Mutating a minibinder against a Capsulimonas CoA-binding protein

The target was a CoA-binding protein from Capsulimonas, possibly just one domain of it. The site combined several loops with neighbouring helices, and the binder was a 93-residue miniprotein.

Target sequence: MNTIEEIDSILTSHTFAVAGASRNPEKYGSMVFHALKNDGKSVYPINPNAADIDGVPCYPSLSEAPADAEVAVFITPPPVTEAGVAEALARGIGKIWMQPGAESPKAIALCEEANATAVAGGPCILVMLKTRKH

Starting binder: GQKEFNDFVLHFFRVAVNTIKLLQDGKITKPSKRTLRLIERVFKLYEKEKARYEKAIAEGASEKKLDKAWDNYFKASMAKSTAELILALAAAQ

Predicted structure:
Amino acid sequence: MNTIEEIDSILTSHTFAVAGASRNPEKYGSMVFHALKNDGKSVYPINPNAADIDGVPCYPSLSEAPADAEVAVFITPPPVTEAGVAEALARGIGKIWMQPGAESPKAIALCEEANATAVAGGPCILVMLKTRKH
Amino acid sequence: GQKEFNDFVLHFFRVAVNTIKLLQDGKITKPSKRTLRLIERVFKLYEKEKARYEKAIAEGASEKKLDKAWDNYFKASMAKSTAELILALAAAQ
């Protein structure tokens, strides 16, 4: 279980790569993208099937996204999350957020091996953004 | 249908955020009976959508069918996780 300090470190970061971002308003990836933007974050949406989301450039992979992302958020099936986490860690991203249902034991182990902060197995970033007391 | 599913998840999310804030502020010590009924529906929804997604994988369903099953399972997973947070906050009162 993640500590309050780990969660707060991620939520107070400025620049987020979001894997599974979507322009479809019925998909959760759209809600997360907009919630982070509305919180004042810089967001790099990662989606191999879109060129942009509401005028924000979309990148086909974490490897092709700008190098200054502080946090990688995963809203993807576990096998995709595993590959994406490996890419994020190879880019030096030290803060990983895996949404409920997106986590993988292998992805968690990769984060542990890299000594990265990983949030997995519980909190939903949208709920935490809306309920944090800062 | 899909609209009803999406509408329920969005409704639960709104109720859950409000309930979490009230629990955090000490204004309530437990969820209302209505919220507890929503939580029960969320747990049932999660098991249903998890089973549907696992079945779609096992059958080698089309990419389009797998994407839809994943999306519903993901929405249900987030609702379940949020319901669990509510119950944990209430238990800590």

At the start, binder helix 1 lay against target M31 and the stretch from L126 to K133. Binder helix 3 covered target E26 to Y28, I75 to P78, Q99 to G101, and G122, C124 and V127. The structures and all effects on binding described here were computed predictions, not measurements. Each round mutated the working design, meaning the best one so far, and was judged against it.

1. Q24->M left the score essentially unchanged and was not kept. Binder Q24, on helix 1, only grazed target T131 and K133, and methionine grazed just T131. Binder K21 lost its hydrogen bond to the target K130 backbone and binder D71 came off target K27, with no evident net cost.

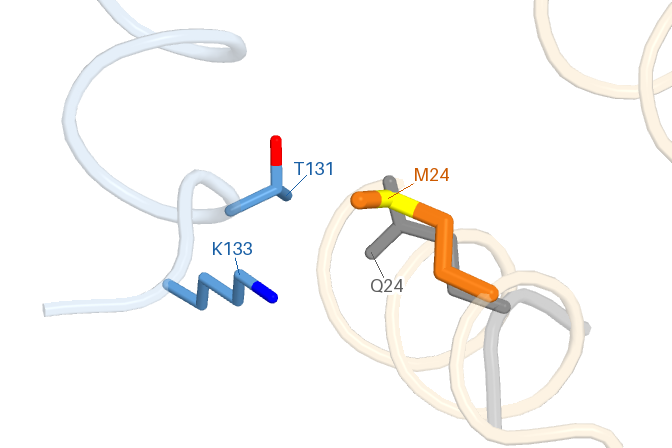
Q24->M beside target T131 and K133, with the old side chain gray, the new one orange and target residues blue. These views use one predicted model apiece and draw its polar contacts as dashes; the text goes by what most predictions agree on, which may be fewer bonds.

2. D25->N had a neutral predicted effect, so the aspartate stayed. Removing this helix 1 charge broke a salt bridge with target K133, and binder K21 again lost its hydrogen bond. Such pairs often contribute little when water can solvate both partners, which may have applied here.

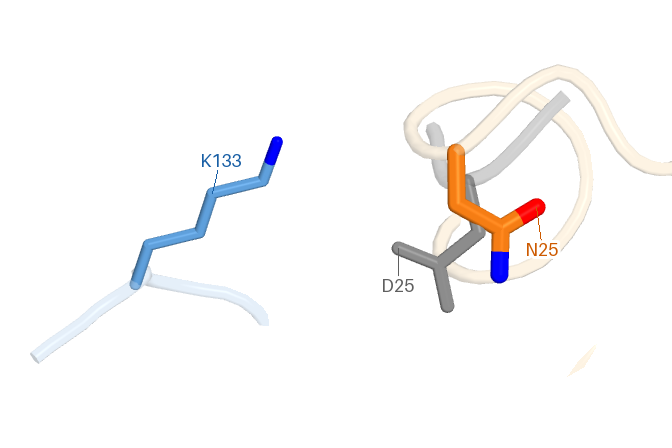
D25->N with target K133.

3. Q24->R scored level with the working design and was set aside. Arginine brushed target R132 as well as T131 and K133, but the longer, charged side chain gained no firm hold.

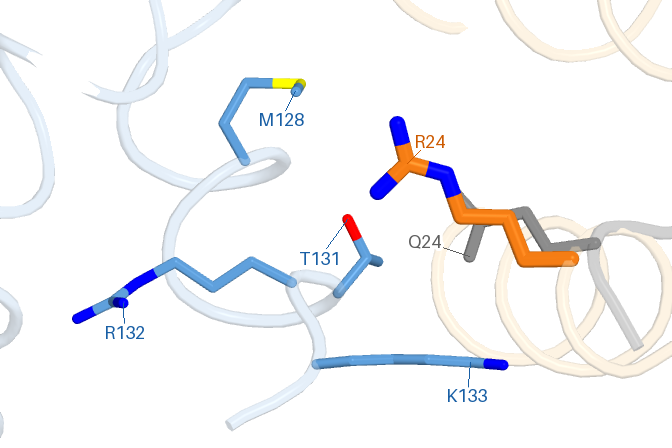
Q24->R with target M128, T131, R132 and K133.

4. Y73->F made no real difference to predicted binding and was dropped. Without its hydroxyl, this helix 3 ring rested on target G101, which tyrosine had only skimmed, while binder D71 lost contact with target K27.

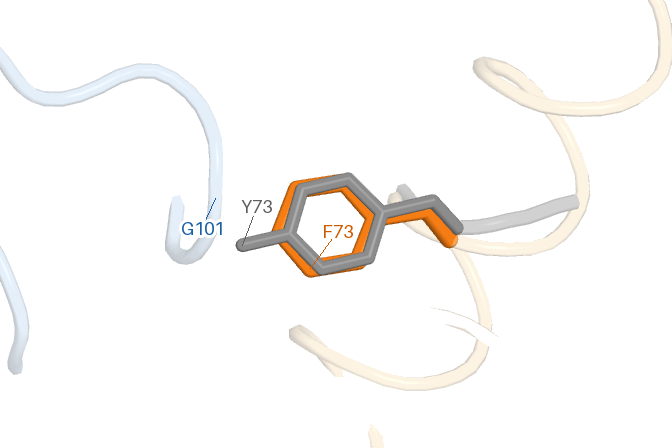
Y73->F with target G101.

5. F74->Y gave a better predicted binder and became the working design. The helix 3 ring still sat against target Y28, I75 and Q99, and the side chain now also hydrogen bonded to Q99. Gaining a polar partner without sacrificing aromatic packing probably explained the improvement. Nearby, binder Y73, K75 and S81 settled against target G101, Y28 and G122, respectively.

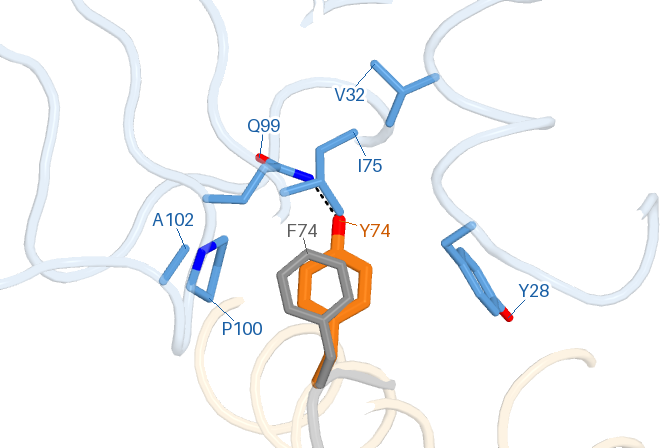
F74->Y among target residues including Y28, I75 and Q99.

6. S77->F scored far below the working design and was discarded. The helix 3 serine had rested on target P100, and phenylalanine covered G101 too. However, binder W70 lost target G101, and binder F13 lost target L126 and K130. The ring may have been too bulky among its existing neighbours, shifting both helices.

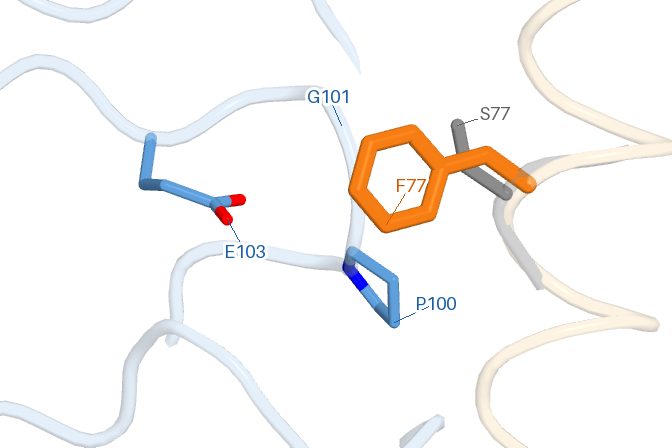
S77->F with target P100, G101 and E103.

7. With M78->A, the modelled interaction got weaker, so methionine stayed. It had reached from helix 3 to target Y28 and C124, whereas alanine met only Y28. Binder F13 also came off target L126 and K130, and binder Y73 off target G101. In this setting, truncation probably left space that nothing else filled.

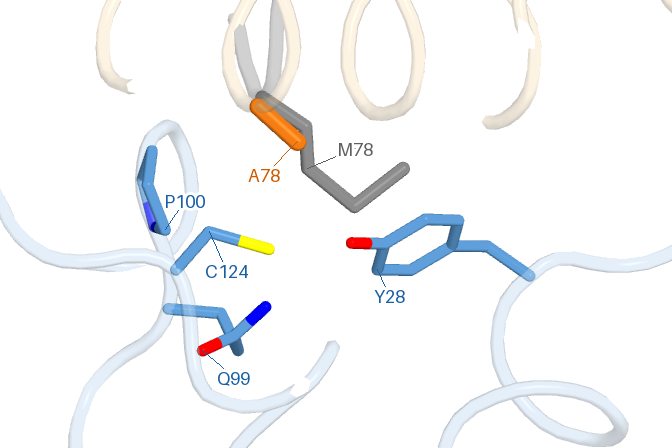
M78->A with target Y28, Q99, P100 and C124.

8. V9->W was neither superior nor inferior by the score and was not adopted. Despite its size, tryptophan on helix 1 only grazed target Y28, as valine had. Binder N6 gained a hydrogen bond to target E26, while binder Y73 lost target G101.

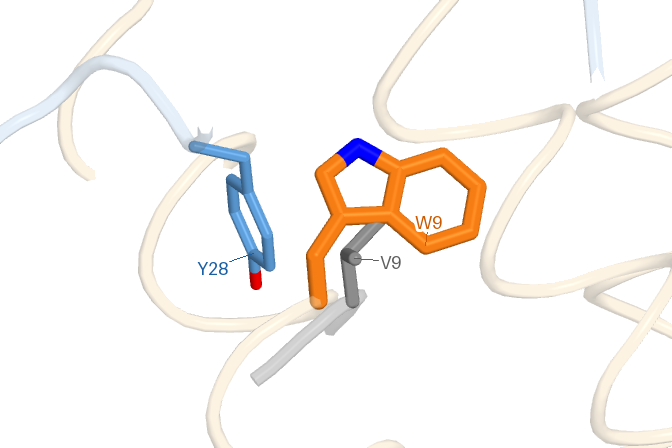
V9->W with target Y28.

9. L10->V/V17->S/Y74->T/S77->Y had a strongly negative predicted effect and was rejected. Threonine gave up the close fit against target Y28, I75 and Q99, along with the hydrogen bond. Serine loosened the hold on target K130 and T131, and position 10 remained marginal. Binder Y77 covered target P100 and G101, and binder D71 bonded to the target Y28 backbone, but other helix 3 packing was lost. Weakening both helices was a plausible cause, though no single mutation could be blamed.

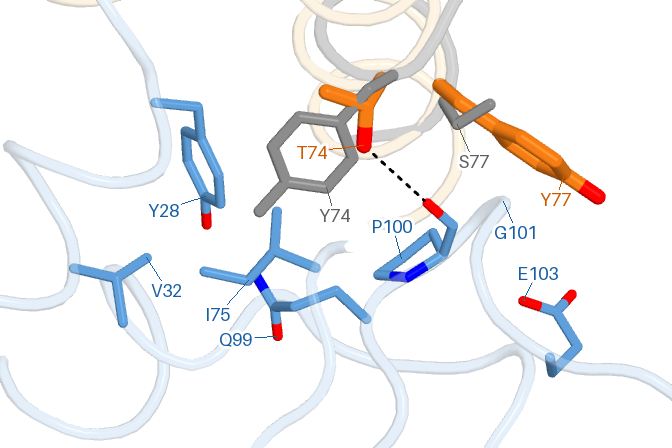
Y74->T/S77->Y among target residues including Y28, I75, Q99, P100 and G101.

10. L85->Y scored about the same, and leucine was retained. Tyrosine lay against target M128, where leucine had only brushed V127 and M128, and binder V9 gained packing with target Y28. Binder F13, Y73 and S81 lost packing with target K130, G101 and G122, respectively, so gains and losses may have cancelled.

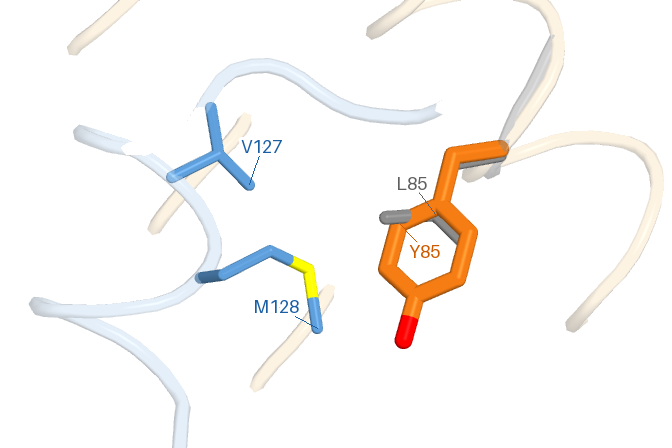
L85->Y with target V127 and M128.

11. L10->I/K21->E/W70->Q/Y74->E produced a much poorer predicted binder and went no further. Binder W70 had spread across target T76, P77, G101 and A102, but glutamine kept only P77. Binder E74 retained target Y28 while losing I75 and Q99. On helix 1, I10 made no lasting contact and E21 only skimmed target K130 and T131. Replacing broad aromatic faces with flexible polar groups likely hurt, although the four effects could not be separated.

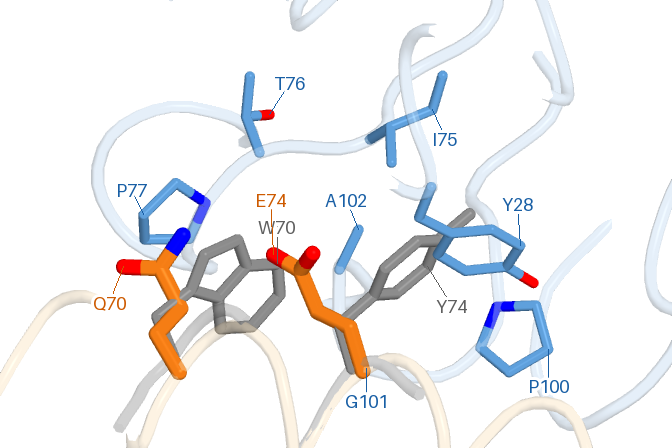
W70->Q/Y74->E with target Y28, I75 to P77 and P100 to A102.

12. V9->F/F13->Y/R52->K/W70->F left predicted binding about where it was, and none was carried forward. Binder F70 kept target T76 and P77 but not G101 or A102, while binder Y13 kept target L126 and V127 but not K130. Position 9 stayed marginal, and position 52, on helix 2, made no stable contact either way. A smaller aromatic at 70 thus seemed adequate, at least in this combination.

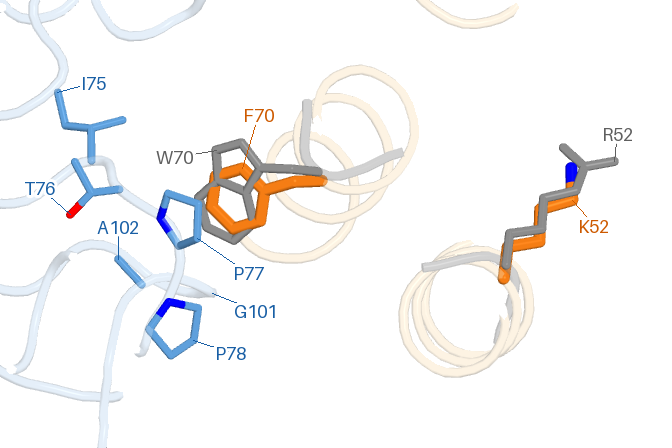
W70->F/R52->K with target I75 to P78, G101 and A102.

13. F13->M was superior by the score and joined Y74 in the working design. Phenylalanine on helix 1 had pressed against target L126, V127 and K130, whereas methionine only grazed V127, and binder D71 lost target K27. The contacts did not explain this gain.

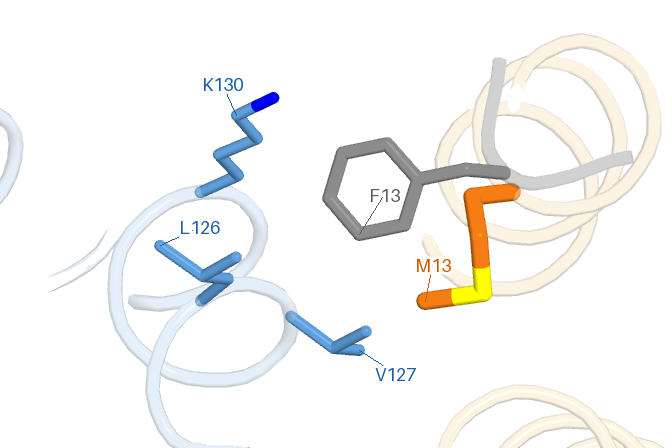
F13->M with target L126, V127 and K130.

14. S77->F, now alongside M13, scored below the working design and was not kept. The ring again added target G101 to P100, and binder L10 and D71 gained contact with target M31 and K27, respectively. Binder S81, however, lost its hydrogen bond to the target G122 backbone. As in round 6, the added bulk may have disturbed the seating of helix 3.

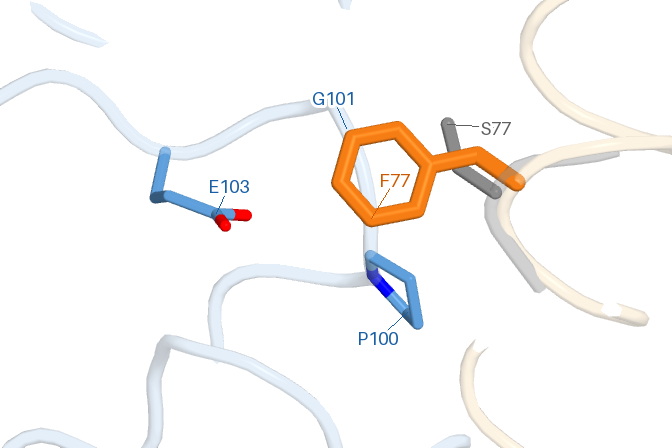
S77->F beside target P100, G101 and E103.

15. Q24->W was neutral in predicted effect, so glutamine remained. Tryptophan made solid contact with target M128 and R132 in place of glancing ones with T131 and K133. With methionine and arginine also neutral, position 24 appeared to matter little.

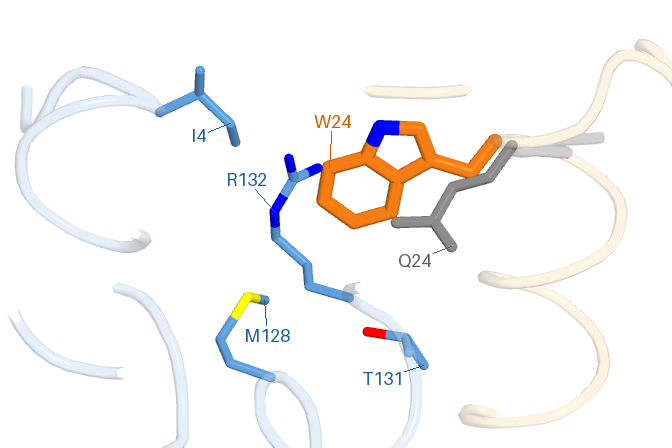
Q24->W with target I4, M128, T131 and R132.

16. Y73->F, this time with Y74 and M13 present, scored on a par with the working design and was left out. Both rings rested on target G101, suggesting that the hydroxyl was dispensable.

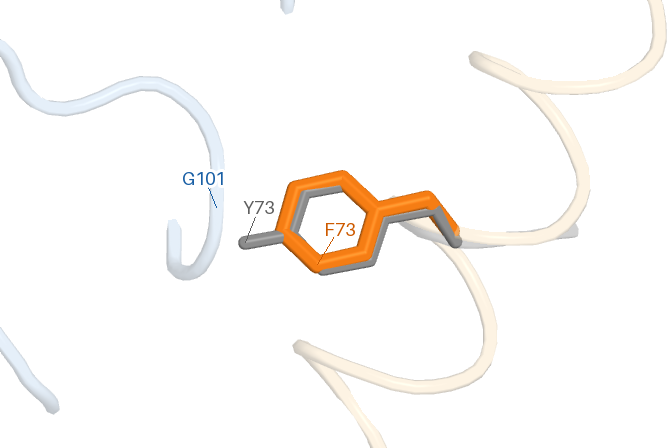
Y73->F beside target G101.

17. After S81->A, the modelled interaction was about as strong as before, and serine stayed. Alanine on helix 3 kept target P100 but lost both the packing and the backbone hydrogen bond at target G122. That bond apparently added little, so its loss alone was unlikely to explain round 14.

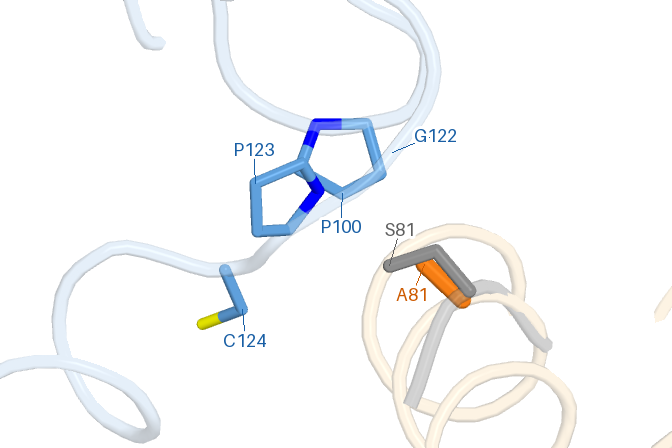
S81->A with target P100 and G122 to C124.

18. M78->E was inferior by the score and was rejected. Glutamate touched target Y28 and C124 just as methionine had. The likely cost was chemical: a carboxylate lay against largely nonpolar surface with no salt bridge to compensate for lost water.

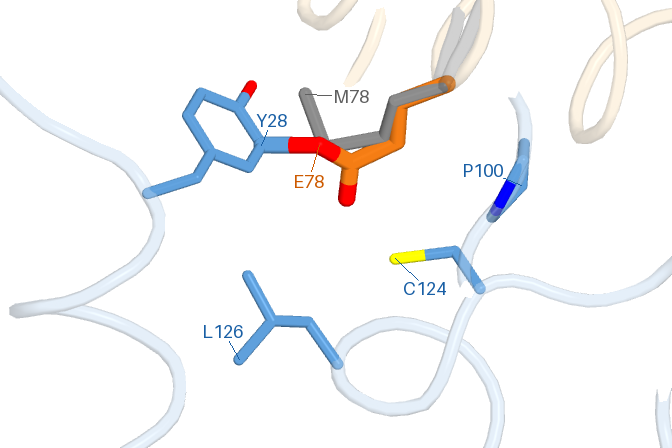
M78->E with target Y28, P100, C124 and L126.

19. Y74->A/S77->F/M78->A/T82->Q had a positive predicted effect and became the working design. Binder A74 kept only target Y28, while binder F77 covered target P100 and G101, and binder A78 met target Y28, P100 and C124. Where binder T82 had touched target V127, glutamine also reached C124 and took over the G122 backbone hydrogen bond from binder S81. On helix 1, Q2 and N6 engaged target E26, with N6 also touching target M31. Since S77->F and M78->A had each scored poorly alone, context evidently mattered. Perhaps the alanines made room for helix 3 to settle with the new ring in place, but no individual mutation could be credited.

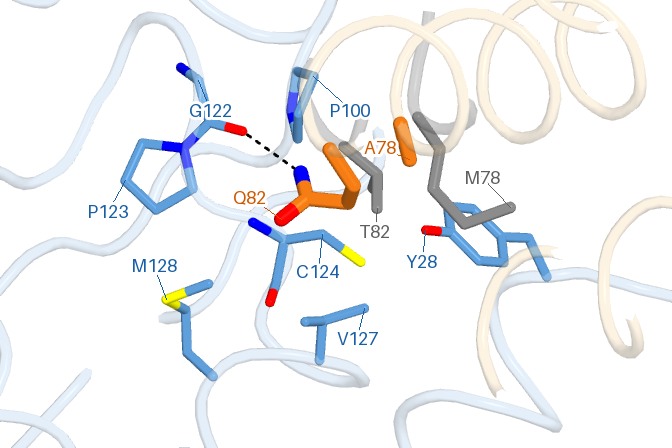
M78->A/T82->Q among target residues including Y28, P100, G122, C124 and V127.

The best design overall came from round 19 and carried F13->M/F74->A/S77->F/M78->A/T82->Q relative to the start. It scored far above the starting binder, and its interface was predicted with confidence.

Final binder: GQKEFNDFVLHFMRVAVNTIKLLQDGKITKPSKRTLRLIERVFKLYEKEKARYEKAIAEGASEKKLDKAWDNYAKAFAAKSQAELILALAAAQ

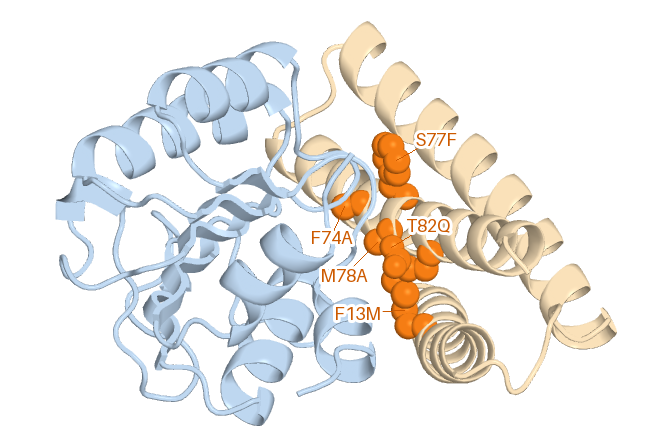
The final complex, with the target pale blue, the binder pale orange and side chains that differ from the start as orange spheres.

For this target, the predictions favored an interface built mainly on binder helix 3. Position 70 suited an aromatic against the target's I75 to P78 stretch, with tryptophan also reaching G101 and A102. Binder positions 74, 77, 78 and 82 were best treated as a set. Hydrogen-bonding Y74 worked with small S77, hydrophobic M78 and T82, but the preferred set had alanines facing target Y28, phenylalanine over target P100 and G101, and glutamine bonding to the target G122 backbone. Charged binder D67, D71 and K75 met target E26 to Y28, though they were never varied.

On helix 1, the predictions favored methionine over phenylalanine at 13, with nonpolar L10, V17 and I20 lining target M31, V127, K130 and T131. The substitutions tried at binder 9, 24, 25, 73, 81 and 85 offered no predicted gain. The things to avoid were a negative charge at 78, polar replacements at 70 and 74 together, and enlarging 77 or shrinking 78 without reshaping their neighbours.